# Tuning a nanobody against a mercury-binding protein

Our target is the bacterial periplasmic mercury ion-binding protein.

Target sequence: MKHLIVAATVFLLSTASAWAGPKNTTLNVSNMTCATCPITVRQALTKVKGVTRAVVDFEKKQATVTFDDAQTNVAALVKATTDAGYPSTVAPADKK

Starting nanobody, numbered sequentially along the chain: QVQLQESGGGLVQAGGSLRLSCTTSGFTPGFYDDSWFRQAPGEEREFVGEIITGGGITRYADSVKGRFTISRDNAKNTFYLQMNSLKTEDTAVYYCARESGYGWSKDPNPDLPWGQGTQVTVSS

Predicted starting complex, target first:
């Protein structure tokens, strides 16, 4: 009987490319409903070690973050906004 | 035609105090990140601290925490850097900056309307 237990290798961990230099990510932060909400989100992000730039777009409900991926990662950024009361998700690259 | 103007620098002995002022003009009403940076000879400009309009939220570089305090006087369109317990390593040209309160960058943004700076010299 041919068993198909060989499907355990779908790990396409192509994580080795372009780790030199800062990374950018965009987070969707949909519950920013007040004019001061972006300030709280920005501060939560900029407190994360390795973040070098954070900009929040209130109209798009998005935060764009530049970070050193040797010091932090996107999961830590999502946690930071969530812990500040602003759950977020990773957005696909914005075409502009 | 926004403007920022630093003042209050000078020569002071170690352990002394100075208060720097940054007068702002030409800005529309809004939420701003008002910050201080400094640059010693031969070094990069470094972040000192910030205050955000409307929140009173302040943040400081570790090297100045507990010694420097930022404050704001909205009636005078001025924010301040109170520097206490000054050390010789605090010697630098100090610059004020203003950016949208929705953004921050560790590196000085060359597109900001930087002032000309004010020299602080701390002698031992």
């Amino acid at each position: 009987m041919k068993h198909l237990i060989v499907a355990a290798t779908v790990f396409l961990l192509s994580t080795a490319s372009a780790w030199a230099g800062p990374k950018n990510t965009t987070l969707n932060v949909s519950n920013m409903t007040c004019a001061t909400c972006p300030i709280t989100v920005r501060q939560a992000l900029t407190k994360v070690k390795g973040v070098t730039r954070a900009v929040v777009d209130f109209e798009k409900k998005q935060a764009t973050v530049t970070f050193d991926d040797a010091q932090t990662n996107v999961a830590a950024l999502v946690k930071a906004t969530t812990d500040a009361g602003y759950p977020s998700t990773v957005a696909p690259a914005d075409k502009k | 035609q926004v403007q920022l103007q630093e003042s209050g620098g000078g020569l002071v002995q170690a352990g002394g105090s100075l208060r720097l002022s940054c007068t702002t003009s030409g800005f529309t009403p809004g939420f701003y990140d008002d910050s201080w940076f400094r640059q010693a000879p031969g070094e990069e400009r470094e972040f000192v601290g910030e205050i955000i309009t409307g929140g009173g939220i302040t943040r400081y570089a570790d090297s100045v925490k507990g010694r420097f305090t930022i404050s704001r006087d909205n009636a005078k369109n001025t924010f301040y850097l109170q520097m206490n317990s000054l050390k010789t390593e605090d010697t630098a040209v100090y610059y004020c900056a203003r950016e949208s309160g929705y953004g921050w960058s560790k590196d000085p943004n060359p597109d900001l309307p930087w002032g000309q700076g004010t020299q602080v010299t701390v002698s031992s």

Every structure here is a computed model, and every binding outcome is predicted from those models rather than measured.

## 1. Leucine 112 to alanine

With the starting nanobody as the baseline, we change leucine 112 to alanine, at a CDR3 position with no lasting target contact. Predicted affinity is about the same. Alanine makes no lasting contact either, which probably explains the indifference, and we keep leucine.

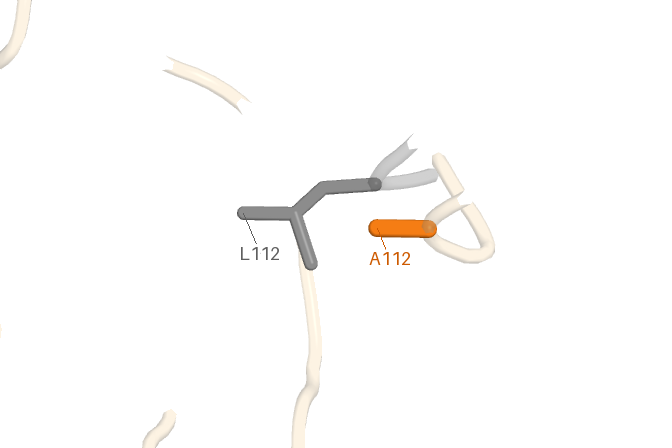
Leucine 112 to alanine, with no target residue near enough to draw; close-ups show old side chains in gray, new ones in orange and target residues in blue. The close-ups each come from a single predicted structure, whose polar contacts are dashed; the text counts only contacts that most of the models share.

## 2. Tyrosine 102 to tryptophan, lysine 106 to asparagine

The binder's Tyr102 rests against target Pro38, Ile39 and Val56, hydrogen-bonding to the backbones of Ala35 and Val56. Its CDR3 neighbor Lys106 lies against target Thr52, backbone bonded to backbone. Replacing both is predicted to weaken binding greatly. The model cannot place this mutant reliably, so we cannot divide the blame, and the baseline stays.

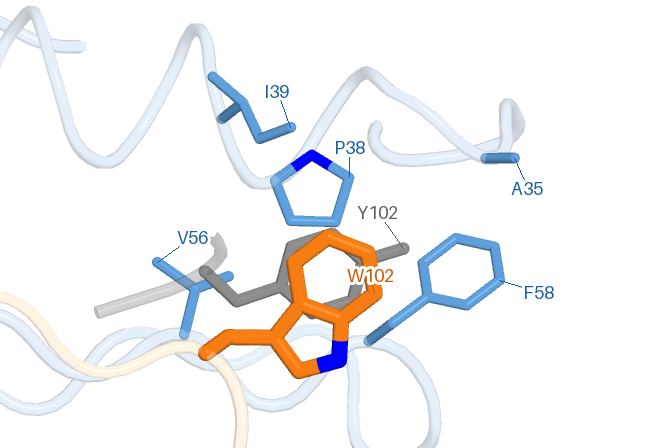
Tyrosine 102 to tryptophan, beside target Ala35, Pro38, Ile39, Val56 and Phe58.

## 3. Tryptophan 104 to tyrosine, aspartate 107 to glycine

Also in CDR3, Trp104 lies across target Arg42, Thr46 and Thr52 and pairs its backbone with Ala54, while binder Asp107 has no regular partner. With both mutated, predicted affinity is far lower, and no trustworthy complex emerges. Tyrosine may be too small to span that surface, though glycine could also unsettle the loop. We keep neither.

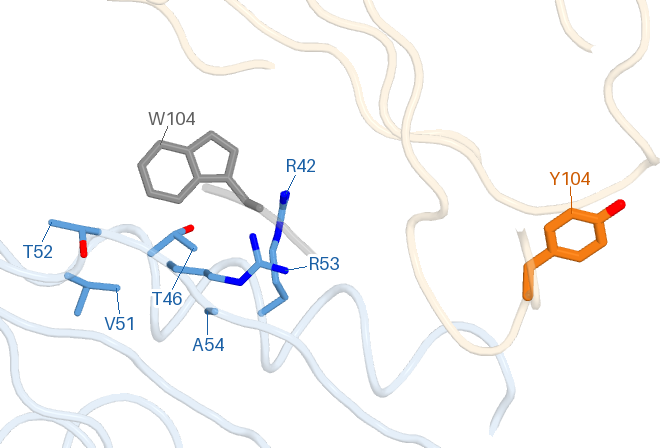
Tryptophan 104 to tyrosine, overlaid on the baseline pose near target Arg42, Thr46, Thr52 and Ala54.

## 4. Aspartate 33 to alanine, glycine 103 to serine

Asp33, in CDR1, forms a salt bridge with target Arg42. Gly103, in CDR3, only grazes target Arg42, Ala54 and Val55. Together the mutations are predicted to strengthen binding, and this becomes the baseline.

Binder Ala33 gives up the salt bridge, but Ser103 now sits against target Val55, and the binder's backbone at 101 and 103 hydrogen-bonds to target Arg42. Backbone carbonyls make good partners for arginine, so these gains may outweigh the loss, although we cannot credit either mutation alone.

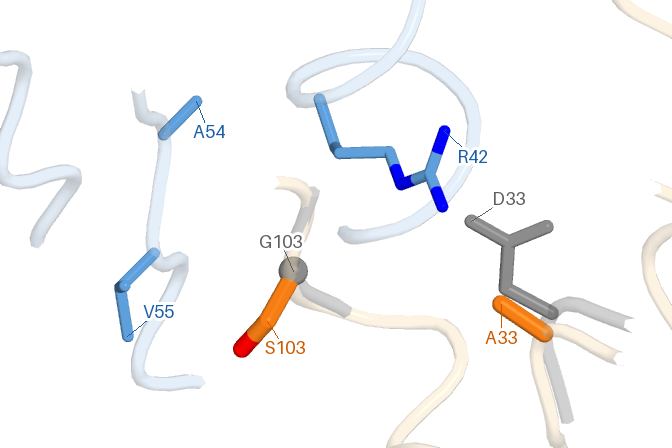
Glycine 103 to serine and aspartate 33 to alanine, with target Arg42, Ala54 and Val55.

## 5. Isoleucine 57 to tyrosine, glycine 101 to tyrosine

Now tyrosines replace CDR2's Ile57, which leans on target Gln43, and CDR3's Gly101, with its new backbone bond to target Arg42. Predicted affinity is much lower, so the baseline holds. The binder's placement is uncertain, but a large ring where glycine sat could plausibly crowd the target's helix.

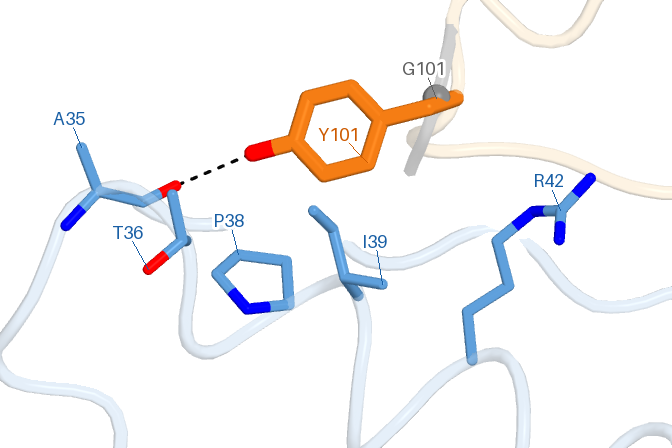
Glycine 101 to tyrosine, near target Ala35, Thr36, Pro38, Ile39 and Arg42.

## 6. Glutamate 50 to tyrosine, tyrosine 102 to tryptophan

Glu50, in CDR2, supplies the remaining salt bridge to target Arg42, and binder Tyr102 now reaches target Phe58 alongside its earlier partners. This pair of mutations is predicted to weaken binding sharply, and we drop it. No dependable arrangement appears. Losing the negative charge may hurt, but the tryptophan, shared with mutant 2, is also a suspect.

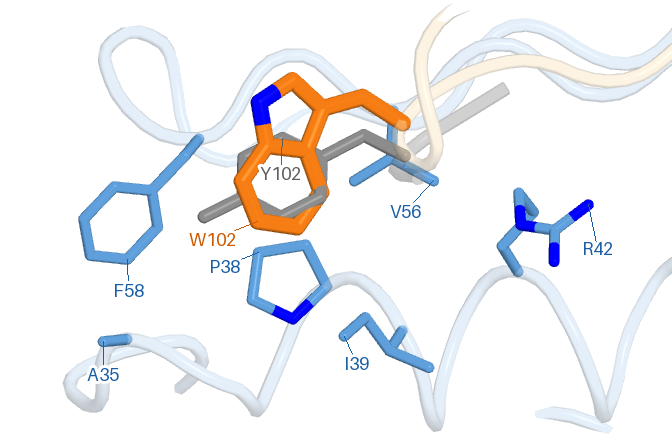
Tyrosine 102 to tryptophan, among target Ala35, Pro38, Ile39, Arg42, Val56 and Phe58.

## 7. Arginine 59 to serine

CDR2's Arg59 holds its positive charge close to that of target Arg42. With serine there, predicted affinity is essentially unchanged. Serine makes no persistent contact, and since removing the like charge brings no clear benefit, any repulsion is probably mild. Arginine stays.

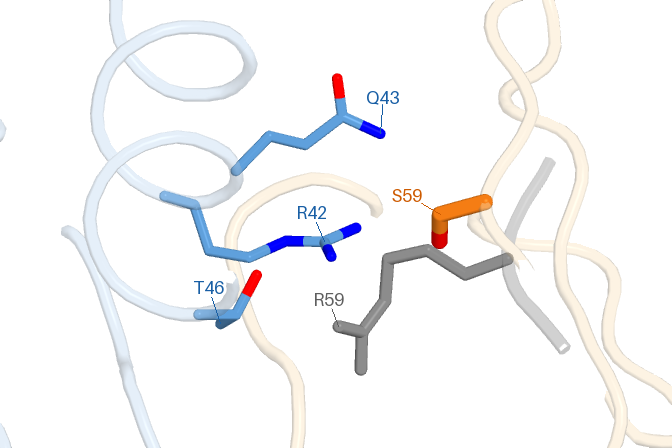
Arginine 59 to serine, with target Arg42, Gln43 and Thr46.

## 8. Tryptophan 104 to serine

We return to binder Trp104, which bridges the target's helix, at Arg42 and Thr46, and its strand, at Thr52. Serine leaves predicted affinity far lower. It retains the backbone bond to target Ala54 and touches target Arg53, which also gains a salt bridge from binder Glu99. Apparently none of that replaces the broad indole ring, so we keep tryptophan.

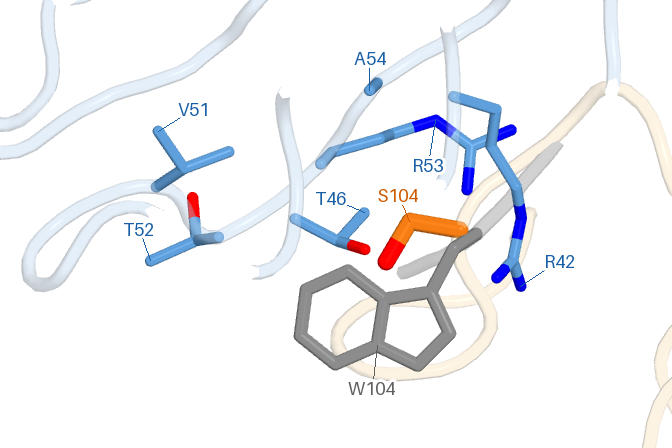
Tryptophan 104 to serine, beside target Arg42, Thr46, Thr52, Arg53 and Ala54.

## 9. Leucine 112 to alanine

We repeat this mutation on the current baseline, where binder Leu112 still has no stable target partner. Predicted affinity again holds level. Alanine is equally uninvolved, suggesting that the position contributes little to the interface, and leucine remains.

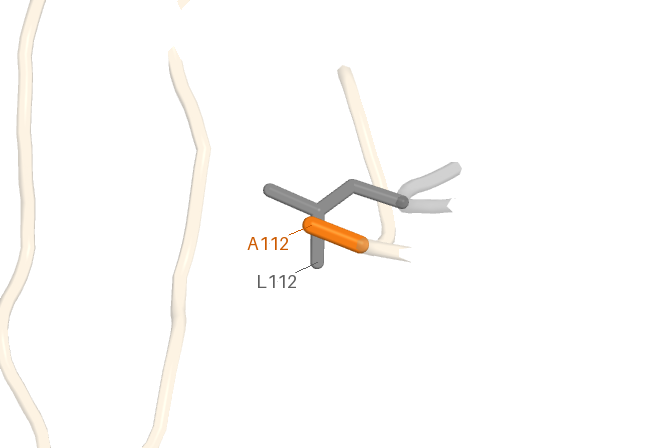
Leucine 112 to alanine, with no target residue within drawing range.

## 10. Serine 103 to aspartate, serine 105 to threonine

These serines flank the binder's Trp104. The first touches target Val55 and bonds through its backbone to Arg42; the second rests on target Arg53. Changing both is predicted to weaken binding severely, and we retain the serines. Without a reliable complex, we can only suppose that an added charge or a branched side chain fits poorly against the target's strand.

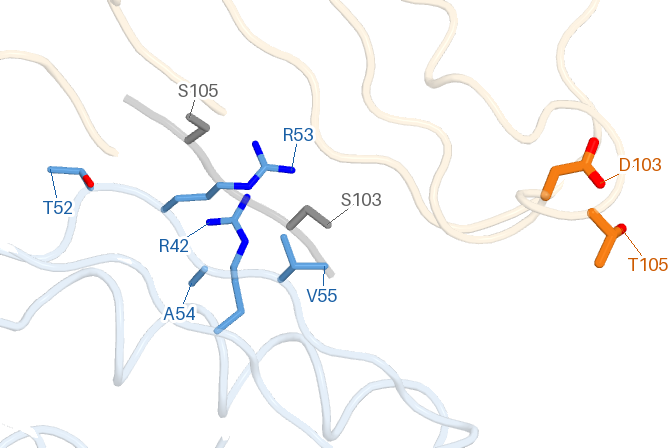
Serine 103 to aspartate and serine 105 to threonine, overlaid on the baseline pose near target Arg42, Arg53 and Val55.

## 11. Tyrosine 102 to tryptophan

Here this mutation comes alone. Recall that the binder's tyrosine bonds to the backbone of target Ala35 and nestles among Pro38, Ile39, Val56 and Phe58. Predicted affinity is much lower, so tyrosine stays.

Tryptophan keeps only the packing against target Pro38 and the backbone bond to Val56, while binder Phe31 loses target Thr36. The larger ring, lacking a hydroxyl, seems to fit this patch badly. That could be enough to account for mutants 2 and 6, leaving their other mutations unjudged.

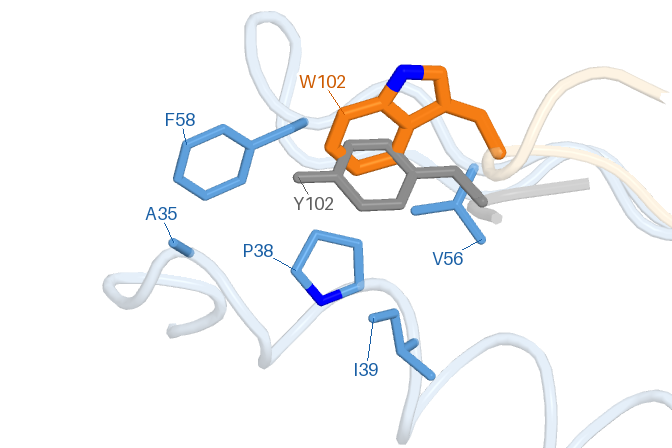
Tyrosine 102 to tryptophan, with target Ala35, Pro38, Ile39, Val56 and Phe58.

## 12. Isoleucine 52 to histidine

The binder's Ile52, in CDR2, sits against Ile39 and Gln43 on the target's helix. Histidine is predicted to weaken binding, and we leave it behind. It still meets target Ile39 but loses Gln43, and binder Gly101 loses its bond to target Arg42. A flat, polar ring probably suits this spot less well than a branched hydrocarbon.

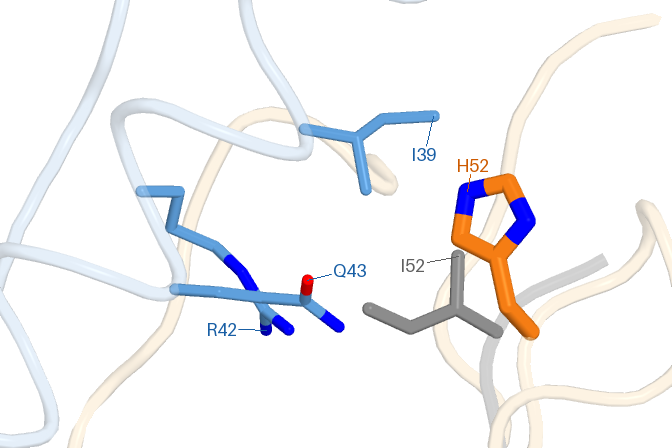
Isoleucine 52 to histidine, near target Ile39, Arg42 and Gln43.

## 13. Threonine 53 to valine, lysine 106 to glycine

Binder Thr53, in CDR2, has no sustained target contact, whereas Lys106 packs and pairs backbones with target Thr52. For this mutant, predicted affinity is far lower, and the baseline stands. No convincing placement is found. Glycine might make the backbone pairing too floppy, but we cannot exclude an effect of valine.

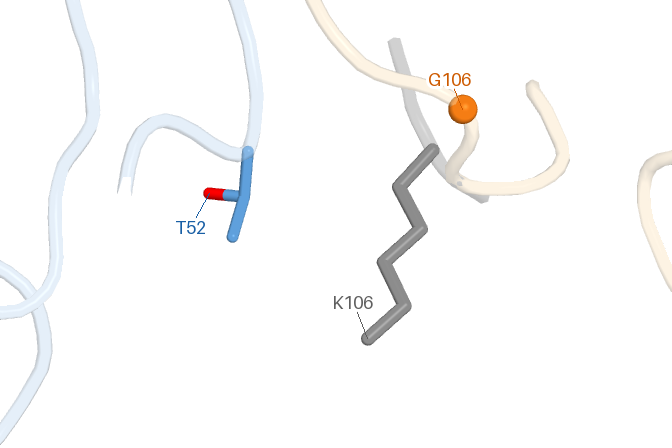
Lysine 106 to glycine, overlaid on the baseline pose beside target Thr52.

## 14. Isoleucine 52 to serine, arginine 59 to lysine

Both mutations fall in CDR2, where Ile52 contacts target Ile39 and Gln43, and Arg59 lies near target Arg42. They are predicted to weaken binding greatly, so neither goes forward.

Serine scarcely reaches target Ile39, and lysine just brushes target Gln43 and Lys47. Binder Glu50 gains a hydrogen bond to target Gln43, but binder Ser103 loses its bond to Arg42. Lost hydrophobic packing would fit with mutant 12, though lysine may contribute.

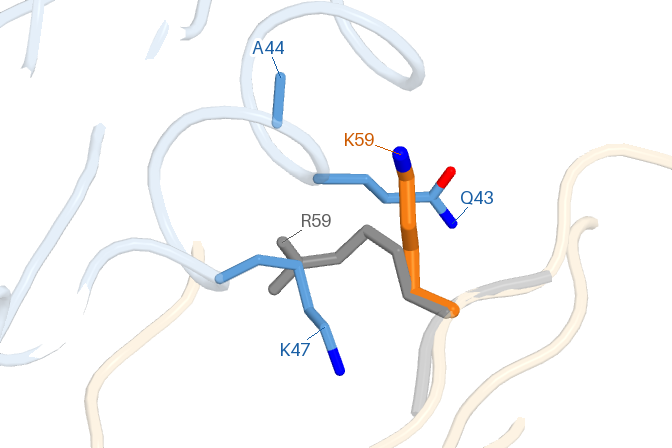
Arginine 59 to lysine, with the baseline binder overlaid on the new pose near target Gln43, Ala44 and Lys47.

## 15. Glycine 101 to alanine, aspartate 107 to asparagine

Back in CDR3, Gly101 offers its backbone to target Arg42, and Asp107 has no consistent contact. With these mutations, predicted affinity is higher, and both enter the baseline.

Alanine preserves the backbone bond and adds packing against target Ile39, while asparagine lightly touches target Thr52. A methyl group may fill a gap too small for the tyrosine of mutant 5, but neither mutation is tested alone.

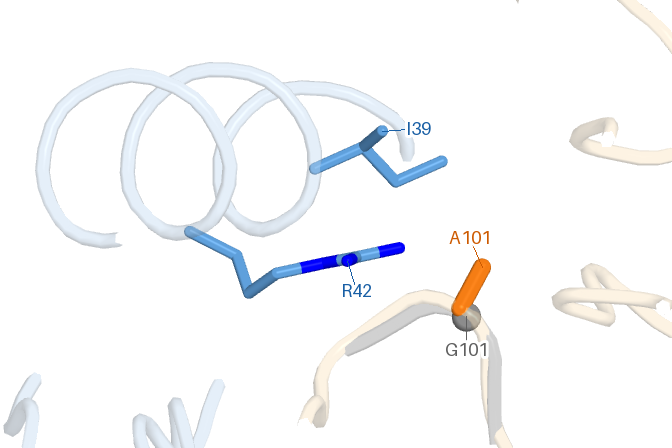
Glycine 101 to alanine, beside target Ile39 and Arg42.

## 16. Tyrosine 102 to arginine

Next, arginine replaces binder Tyr102 on the largely nonpolar patch around target Pro38, Ile39 and Val56. Predicted affinity is lower, and we keep tyrosine.

Arginine gains a salt bridge with target Glu59 and retains the Pro38 contact and Val56 backbone bond. However, the other packing and the bond to target Ala35 disappear, and binder Phe31 also loses Ala35. The charge pair seems not to repay the loss of tyrosine's fit.

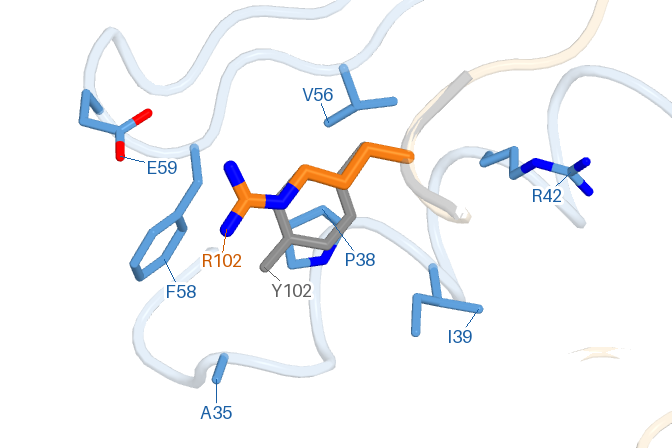
Tyrosine 102 to arginine, with target Ala35, Pro38, Ile39, Val56 and Glu59.

## 17. Isoleucine 57 to leucine

In this baseline, CDR2's Ile57 only skims target Gln43. Leucine, the same size but differently branched, is predicted to strengthen binding, so we carry it forward. Its touch on Gln43 is similarly light, and binder Tyr102 loses its packing against target Phe58. These contacts do not explain the gain.

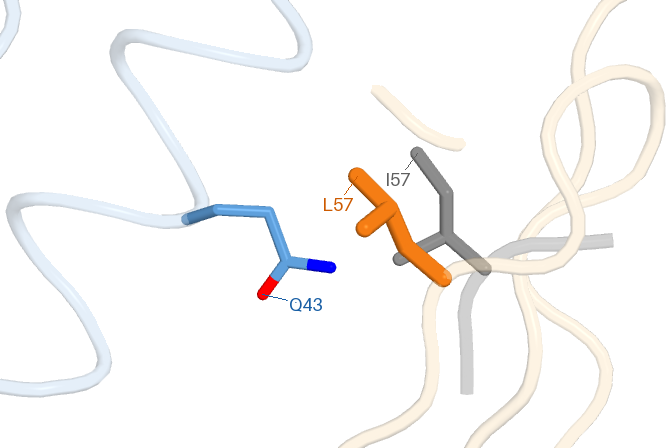
Isoleucine 57 to leucine, beside target Gln43.

## 18. Proline 108 to glycine

Pro108, in CDR3, makes no enduring contact with the target. With glycine, predicted affinity is higher, and the mutant becomes the baseline. Glycine has no steady partner either, so the contacts offer no explanation. Releasing proline's backbone constraint might help the loop settle.

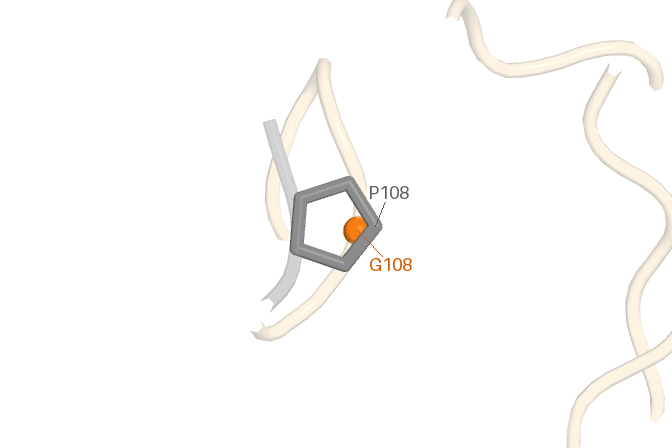
Proline 108 to glycine, with no target residue close enough to show.

## What this target wants from a binder

Mutant 18 is our best design, with predicted affinity far higher than the start and a confidently modeled interface. It carries Ala33, Leu57, Ala101, Ser103, Asn107 and Gly108.

Final sequence: QVQLQESGGGLVQAGGSLRLSCTTSGFTPGFYADSWFRQAPGEEREFVGEIITGGGLTRYADSVKGRFTISRDNAKNTFYLQMNSLKTEDTAVYYCARESAYSWSKNGNPDLPWGQGTQVTVSS

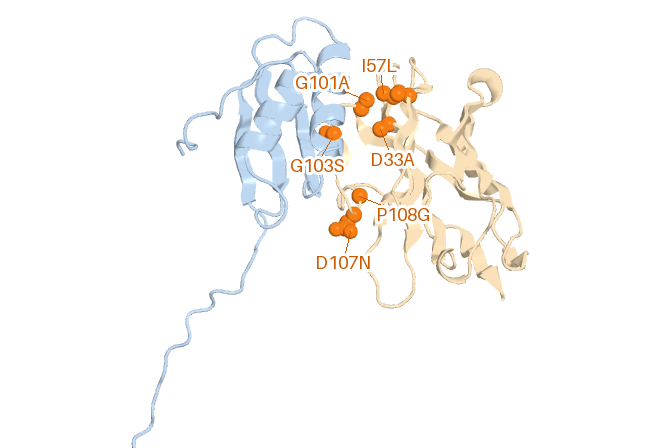
The whole final complex, with the target pale blue, the binder pale orange and side chains that differ from the start as orange spheres.

The predictions favor a CDR3 that pairs its backbone with the target's strand, joining binder 102, 104 and 106 to target Val56, Ala54 and Thr52, while its side chains reach the helix. That calls for tyrosine at 102, combining nonpolar packing with a hydrogen bond, and tryptophan at 104 for breadth. Around them, the favored designs have small residues: alanine at 101 and serines at 103 and 105.

On the helix, target Ile39 is best served by hydrophobic neighbors, here binder Phe31, Ile52 and Ala101. Target Arg42 takes a salt bridge from binder Glu50 and hydrogen bonding from the CDR3 backbone. Leucine at binder 57 and glycine at 108 are also favored, for unclear reasons.

In the binder, the predictions argue against tryptophan or arginine at 102, shrinking 104, and polar residues at 52. More tentatively, since the evidence comes from paired mutations, they disfavor bulk at 101, negative charge at 103 and glycine at 106.